# Design review: a nanobody against a putative Frankia phosphatase

The nanobody covered a mixed surface of helices and loops on a putative phosphatase from Frankia. This surface included a leucine-bearing helix, an arginine in the loop just before it, and a proline-rich loop far along the chain.

Target sequence: MTSAVAESGGARTPAAVLFDMDGLLVDTERLWTRAQEDLAAHLGGVFTPEIKAALMGRGPDTALHLMLSLLGVDGSRFDEAARFVMGRIVELFAAPGAIVARPGAVDLLDALAAQGVPLALVSSSARVLMDHVLGAVGAARFQVSVAGDEVVHGKPDPEPYLRASRLLAAPPARCVVLEDSASGATAGLAAGCVTVLVPSTPRPPDVPADAVVPSLADVTPAWLAALVDRRTPREG

Starting nanobody sequence: QVQLQESGGGLVQAGGSLRLSCVASGRNIADELMVWFRQAPGKERKFVAAIQGALLVYAESVKGRFTISRDNAKNTVHLQMNSLKPEDTAVYYCHSDDAVLGIHYWGKGTQVTVSS

This is the structural model for those sequences.
Amino acid sequence: MTSAVAESGGARTPAAVLFDMDGLLVDTERLWTRAQEDLAAHLGGVFTPEIKAALMGRGPDTALHLMLSLLGVDGSRFDEAARFVMGRIVELFAAPGAIVARPGAVDLLDALAAQGVPLALVSSSARVLMDHVLGAVGAARFQVSVAGDEVVHGKPDPEPYLRASRLLAAPPARCVVLEDSASGATAGLAAGCVTVLVPSTPRPPDVPADAVVPSLADVTPAWLAALVDRRTPREG
Amino acid sequence: QVQLQESGGGLVQAGGSLRLSCVASGRNIADELMVWFRQAPGKERKFVAAIQGALLVYAESVKGRFTISRDNAKNTVHLQMNSLKPEDTAVYYCHSDDAVLGIHYWGKGTQVTVSS
């Protein structure tokens, strides 16, 4: 029972780290904006900052209906618009160099892997988009991935993070969720995970996360382990 | 705590009318985007109509037949459904969100059944 032997692999904290994708691991906002701009042009309109603001935070079905209405486009074109924007976003994600990791993301993934920490990628985005991200950042880095079209209830429901936790055989209370959004942070908290908010905007969401940091560059495995240990009040 | 409570559903003959209400508590809905969705058996939940301030948005399938409105004094959103068709049969859900926080609130739904 020496500290070196007793602290090998299975005793190390956290038991897993569950990464959000868009706005956390990678910067994909500009690709979605481009796809929306192209959709607006395709429909004969312009994607203005006012329309962008109106769509922010909305579910995809609501957002597209709002966009059509705000562009003055007949709702009968909904299916055409949906196919166009999905086709366009897939093209944009597939373009060489399009997927850009956020500062500190790759270094953190490598530091966690060096300590044997299991990693999951958990996104509200469809599998087809997630697979492009995995290709760009290195699919082998993640033992588990959960896409938005693979769950019944997406974020803020805890299902995506609970599924990742289960697939990694890591108890939620010893998992860390890294998120940029209120919806995703809520999902992590509801799953019972230690939840760290890494905002992608200057005004962070008002969510009772376990910690808030400005960048993944400020996150280390030791710091995450300390957060998990702090959240473990007693053996139960 | 935000709660949305739908009412006004029921059984109606094709061509008839129903008026749905959604009362909100724990949140002032006056300037918020308020949305009606519906879910037919075995189908995905689908957008029906939305209101935010003066903005009114309708799914094509209900345009001209349904009217969304808001009574700010009662913190209530209504959906007036006229010329109902059997394909309008669904559970109707009231929805509100906080666009800044990304939090979504759902009611428990109210059943609308339109018989031929």

All structures described here, and every gain or loss in binding, were computed rather than measured. Numbering is sequential along each chain and follows no antibody scheme.

At the start, binder residues F47, L55 and V57 lay along the target helix spanning T62 to L70, and binder E60 rested on target S76. Binder L33, D97 and H104 gathered around target R58, with D97 forming a salt bridge to it.

## 1. V57→I + V100→D

Binder V57, in CDR2, rested on target H65 and S69, while V100, in CDR3, had no lasting contact. After both mutations, predicted affinity was higher, and this variant became the current lead.

I57 also reached target L66, and D100 grazed target A182. Elsewhere, binder E60 gained a hydrogen bond to the target S76 backbone and K63 a salt bridge to target D74, while L33 lost contact with target L66. Isoleucine's extra carbon may have fitted the helix better, but neither mutation was tested alone.

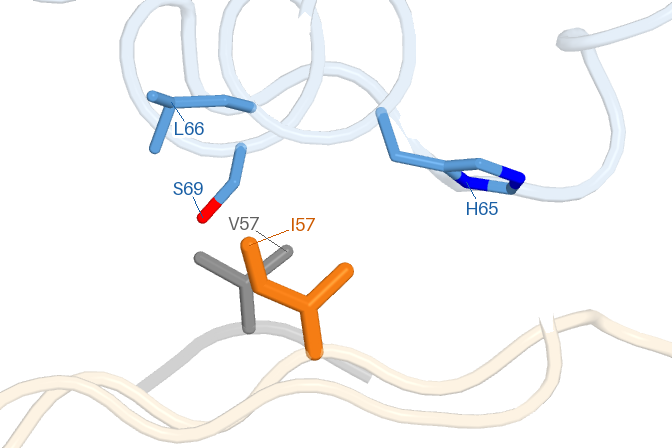
V57→I beside target H65, L66 and S69, with the old side chain gray, the new one orange and target residues blue. The close-ups each come from a single predicted structure, whose polar contacts are dashed; the discussion ignores those that don't recur across predictions.

## 2. L101→K

In the current lead, L101 of CDR3 only brushed target A182, S183 and D206. Modelled binding strength for the lysine variant was higher, and it was carried forward.

K101 made a backbone hydrogen bond to target T186 and lay against target D206, while binder D100 gained a backbone-to-backbone hydrogen bond with D206. Lysine probably suited this polar, acidic spot better than leucine.

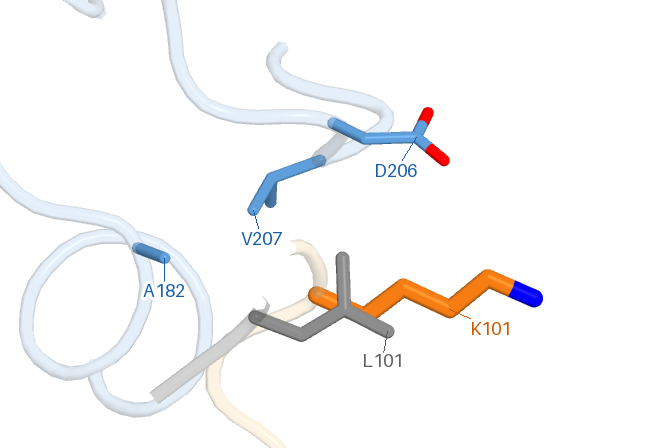
L101→K with target A182, D206 and V207.

## 3. L33→W

Binder L33, in CDR1, sat against target R58. Compared with the current lead, L33→W was predicted to reduce affinity sharply, and leucine stayed.

The variant could not be placed reliably on the target. The bulky indole may not have fitted beside R58.

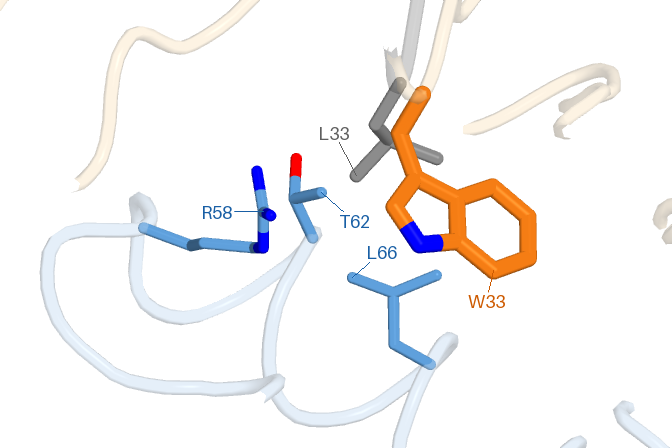
L33→W with target R58, T62 and L66.

## 4. D100→R

Binder D100 had a salt bridge to target R203 as well as its backbone bond to target D206. Carrying D100→R, the binder was expected to attach more firmly, and it became the current lead.

R100 kept the backbone bond and lay against both R203 and D206. Trading a salt bridge for neighbouring positive charges would usually hurt, so the added packing and the proximity of acidic D206 may have outweighed that cost.

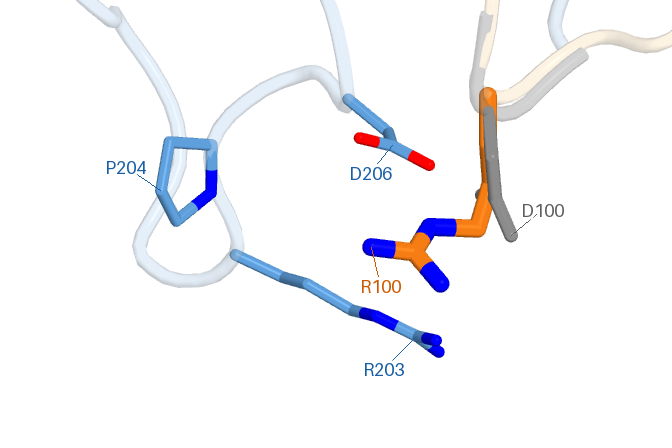
D100→R with target R203, P204 and D206.

## 5. L33→P

This mutation replaced the CDR1 leucine resting on target R58. After L33→P, computed affinity was far lower than the current lead's, and the variant was dropped.

No dependable binding arrangement emerged. Proline lacks leucine's reach and constrains the backbone, either of which could have disturbed the fit around R58.

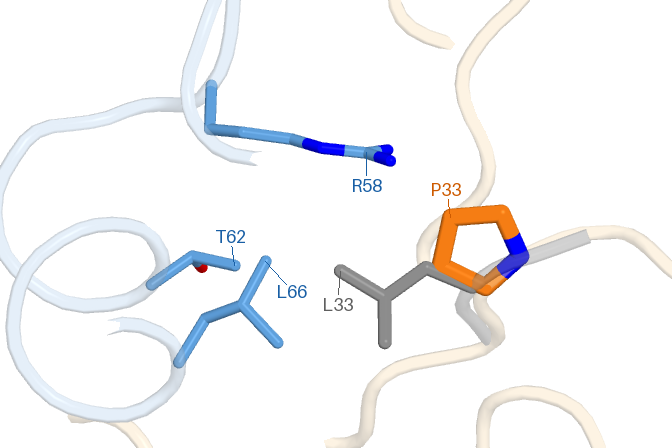
L33→P laid onto the earlier design's pose, with target R58, T62 and L66.

## 6. V35→Q + R100→D

Binder V35, in CDR1, lightly touched target T62, and R100 lay against target R203 and D206. Predicted binding strength for the double mutant was far below the current lead's, so neither mutation was kept.

Its position on the target was uncertain. Because R100→D simply restored the residue present after step 2, when the complex was well defined, the polar glutamine at 35 was the likelier cause of the disruption.

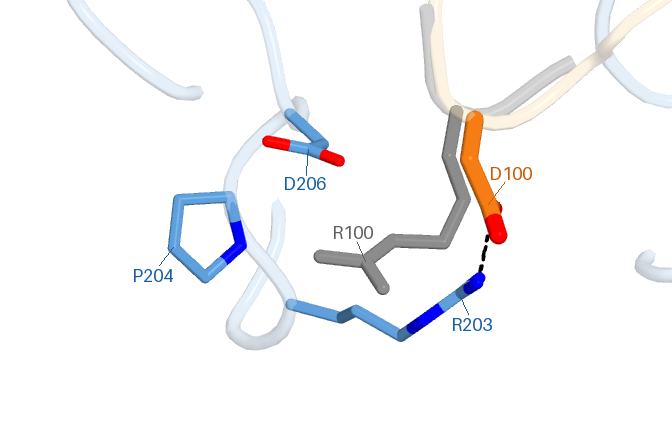
R100→D with target R203, P204 and D206.

## 7. Q52→D

Binder Q52, in CDR2, made glancing contact with target R58. Relative to the current lead, Q52→D was predicted to reduce affinity, and glutamine was retained.

D52 made no persistent contact with the target. An acid near an arginine can form a salt bridge, but aspartate is shorter than glutamine and perhaps could not reach.

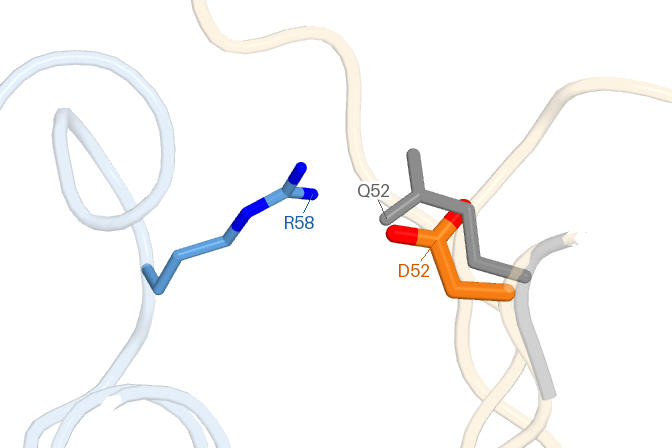
Q52→D with target R58.

## 8. R100→W

Binder R100 lay against target R203 and D206, bonded to the latter's backbone. With R100→W, the binder was expected to attach less firmly than the current lead, so arginine stayed.

W100 kept the backbone bond and leaned on target M56 and R203, but no longer packed against D206. A flexible, positive side chain seemed to suit this site better than aromatic bulk.

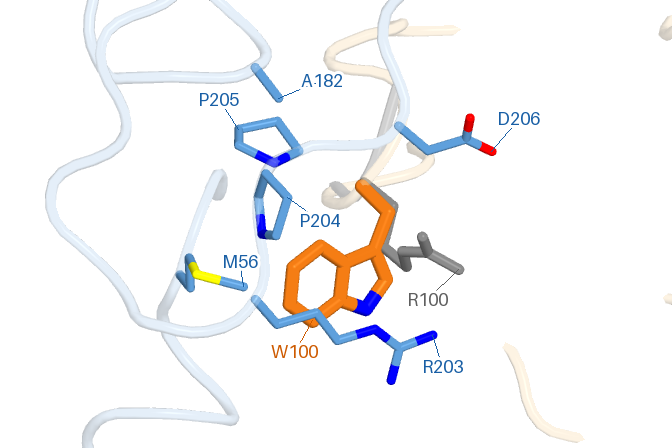
R100→W with target M56, A182 and R203 through D206.

## 9. V35→H

Binder V35 had only marginal contact with target T62. After V35→H, predicted affinity fell far below the current lead's, and the mutation was discarded.

The variant had no well-defined placement. Valine's slight contact did not explain so large a loss; it may instead have supported the nanobody's own binding face in a way that a larger, more polar residue could not.

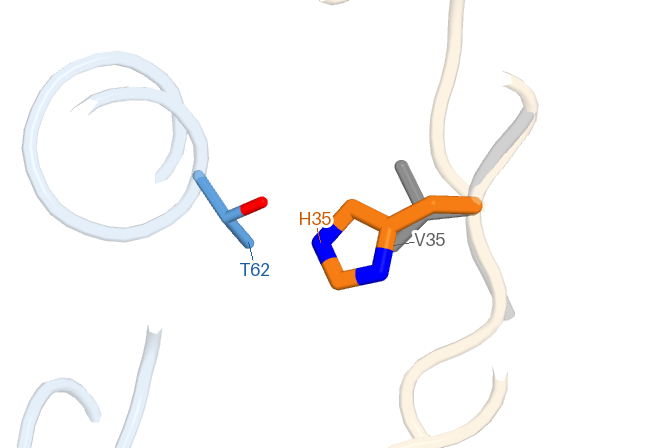
V35→H laid onto the earlier design's pose, with target T62.

## 10. L55→V

Binder L55, in CDR2, skimmed target L66, S69 and L70. Computed binding strength for the valine variant was much lower than for the current lead, and leucine was kept.

V55 retained just a faint contact with S69. The shorter side chain apparently could not cover the two target leucines, suggesting that those light hydrophobic contacts mattered.

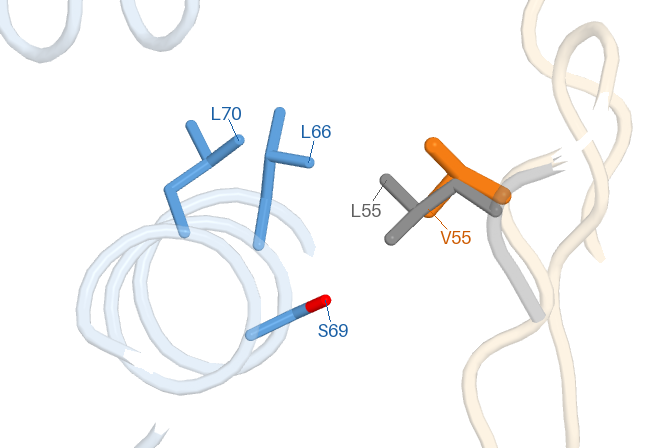
L55→V with target L66, S69 and L70.

## 11. V35→D

Aspartate replaced the CDR1 valine that grazed target T62. Compared with the current lead, V35→D was predicted to reduce affinity greatly, and it was not adopted.

Again, no reliable complex was obtained. Aspartate is close to valine in size, so polarity, and not bulk alone, appeared to be the problem here.

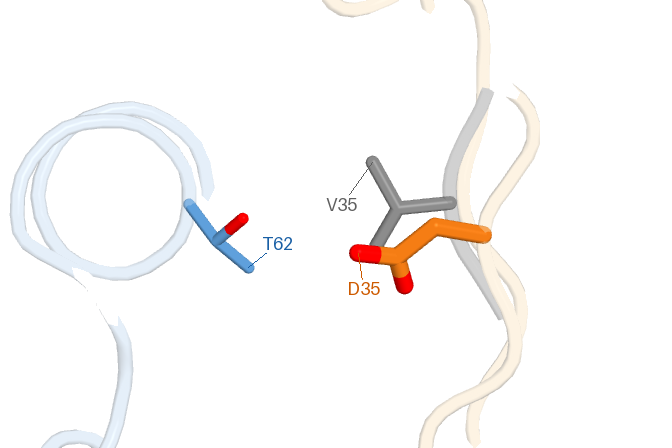
V35→D with target T62.

## 12. A99→V

Binder A99, in CDR3, loosely touched target M56, G57 and A182. Carrying A99→V, the binder was predicted to attach more firmly, and it became the current lead.

V99 settled against target G57 and R58, while binder R100 stopped packing against target R203. The added methyl groups probably filled space that alanine had left open.

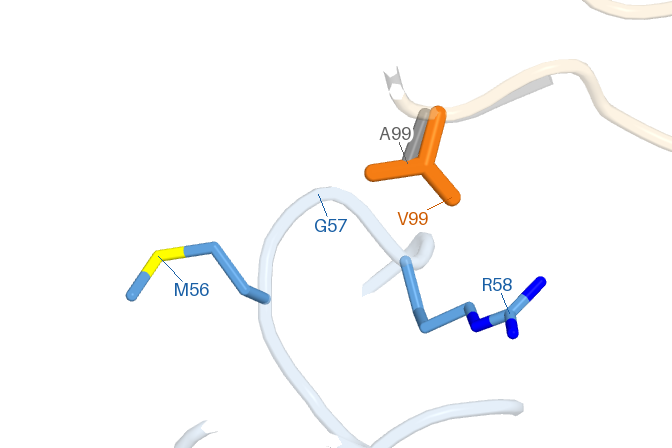
A99→V with target M56, G57 and R58.

## 13. V35→N + H104→L

Binder V35 brushed target T62, and H104, in CDR3, now rested on target P156. After both mutations, modelled affinity was far lower than the current lead's, and neither was retained.

The complex was too uncertain to assign contacts. The loss matched those seen with other polar residues at 35, but the effect of H104→L could not be separated.

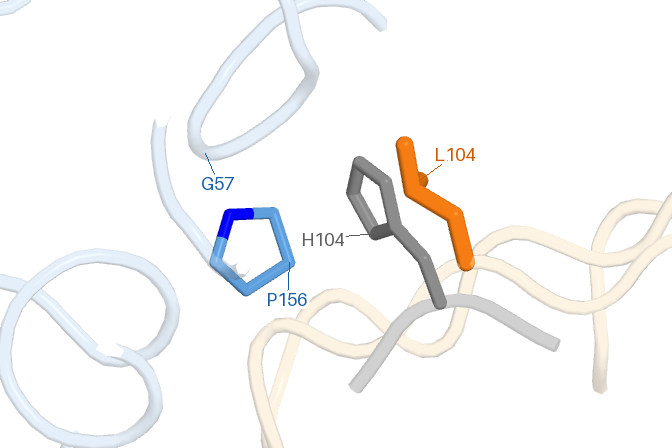
H104→L with target G57 and P156.

## 14. G102→T

Binder G102, in CDR3, lay just within reach of target P156, A182, S183 and T186. Predicted binding strength for the threonine variant was much lower than for the current lead, so glycine stayed.

T102 still grazed A182 and S183, but binder R100 lost its backbone bond and packing with target D206, and K101 lost its bond to target T186. The loop probably needed glycine's small size or backbone freedom to position those neighbours.

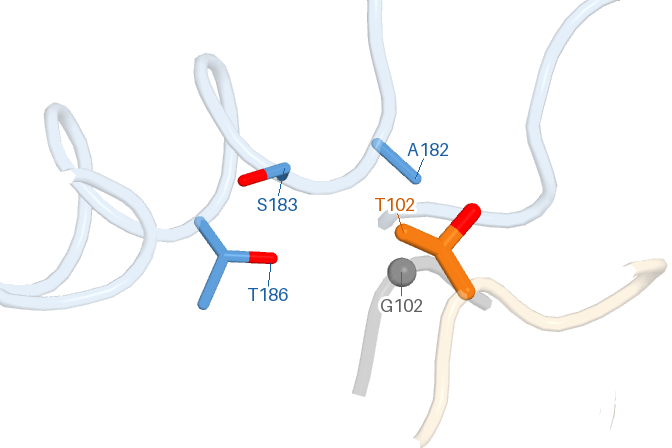
G102→T with target A182, S183 and T186.

## 15. L55→H

Histidine replaced the CDR2 leucine that lightly covered target L66, S69 and L70. Against the current lead, L55→H was predicted to reduce affinity steeply, and it was set aside.

H55 pressed against L70 alone, and binder R100 regained its packing with target R203. These contacts did not fully explain the loss, though a polar ring may have been a poor match for the helix's leucines.

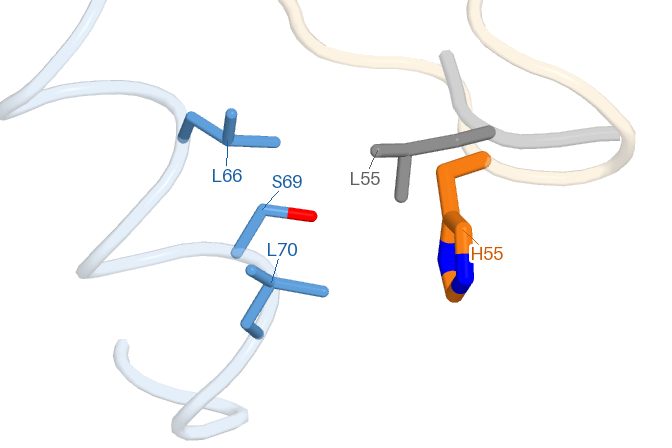
L55→H with target L66, S69 and L70.

## The final design

The best design was the lead from step 12, which differed from the start by V57→I + A99→V + V100→R + L101→K. It was predicted to bind far more strongly than the starting nanobody, and its interface was modelled with confidence.

Final sequence: QVQLQESGGGLVQAGGSLRLSCVASGRNIADELMVWFRQAPGKERKFVAAIQGALLIYAESVKGRFTISRDNAKNTVHLQMNSLKPEDTAVYYCHSDDVRKGIHYWGKGTQVTVSS

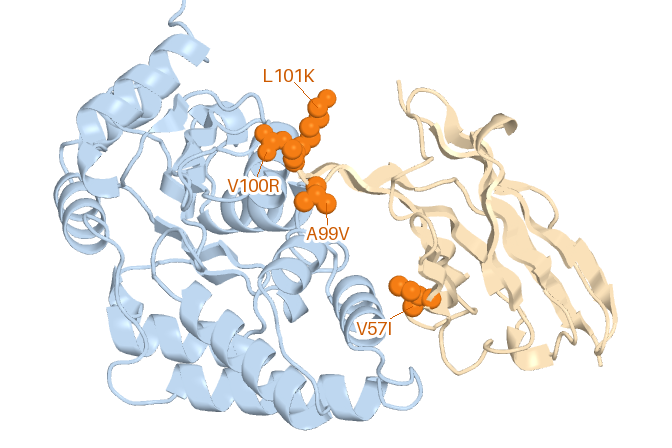
The whole final complex, with the target pale blue, the binder pale orange and side chains that differ from the start as orange spheres.

## What this target wants from a binder

Along the target helix, the predictions favored hydrophobic cover from binder F47, L55 and I57, although I57 was never tested alone. Just beyond it, framework E60 and K63 supplied polar contacts to target S76 and D74. Around target R58, the favored arrangement was leucine at binder position 33, valine at 99 and the D97 salt bridge, with glutamine preferred to aspartate at 52.

Near target D206 and T186, the predictions favored long, positive side chains at binder positions 100 and 101, held by backbone hydrogen bonds, with glycine at 102. Binder H104 covered target P156, but its own contribution remained unknown.

The predictions went most strongly against tryptophan or proline at binder position 33, polar or charged replacements for V35, valine or histidine at 55, and threonine at 102. Several of these positions hardly touched the target, so light contact was no sign that a residue could be changed freely.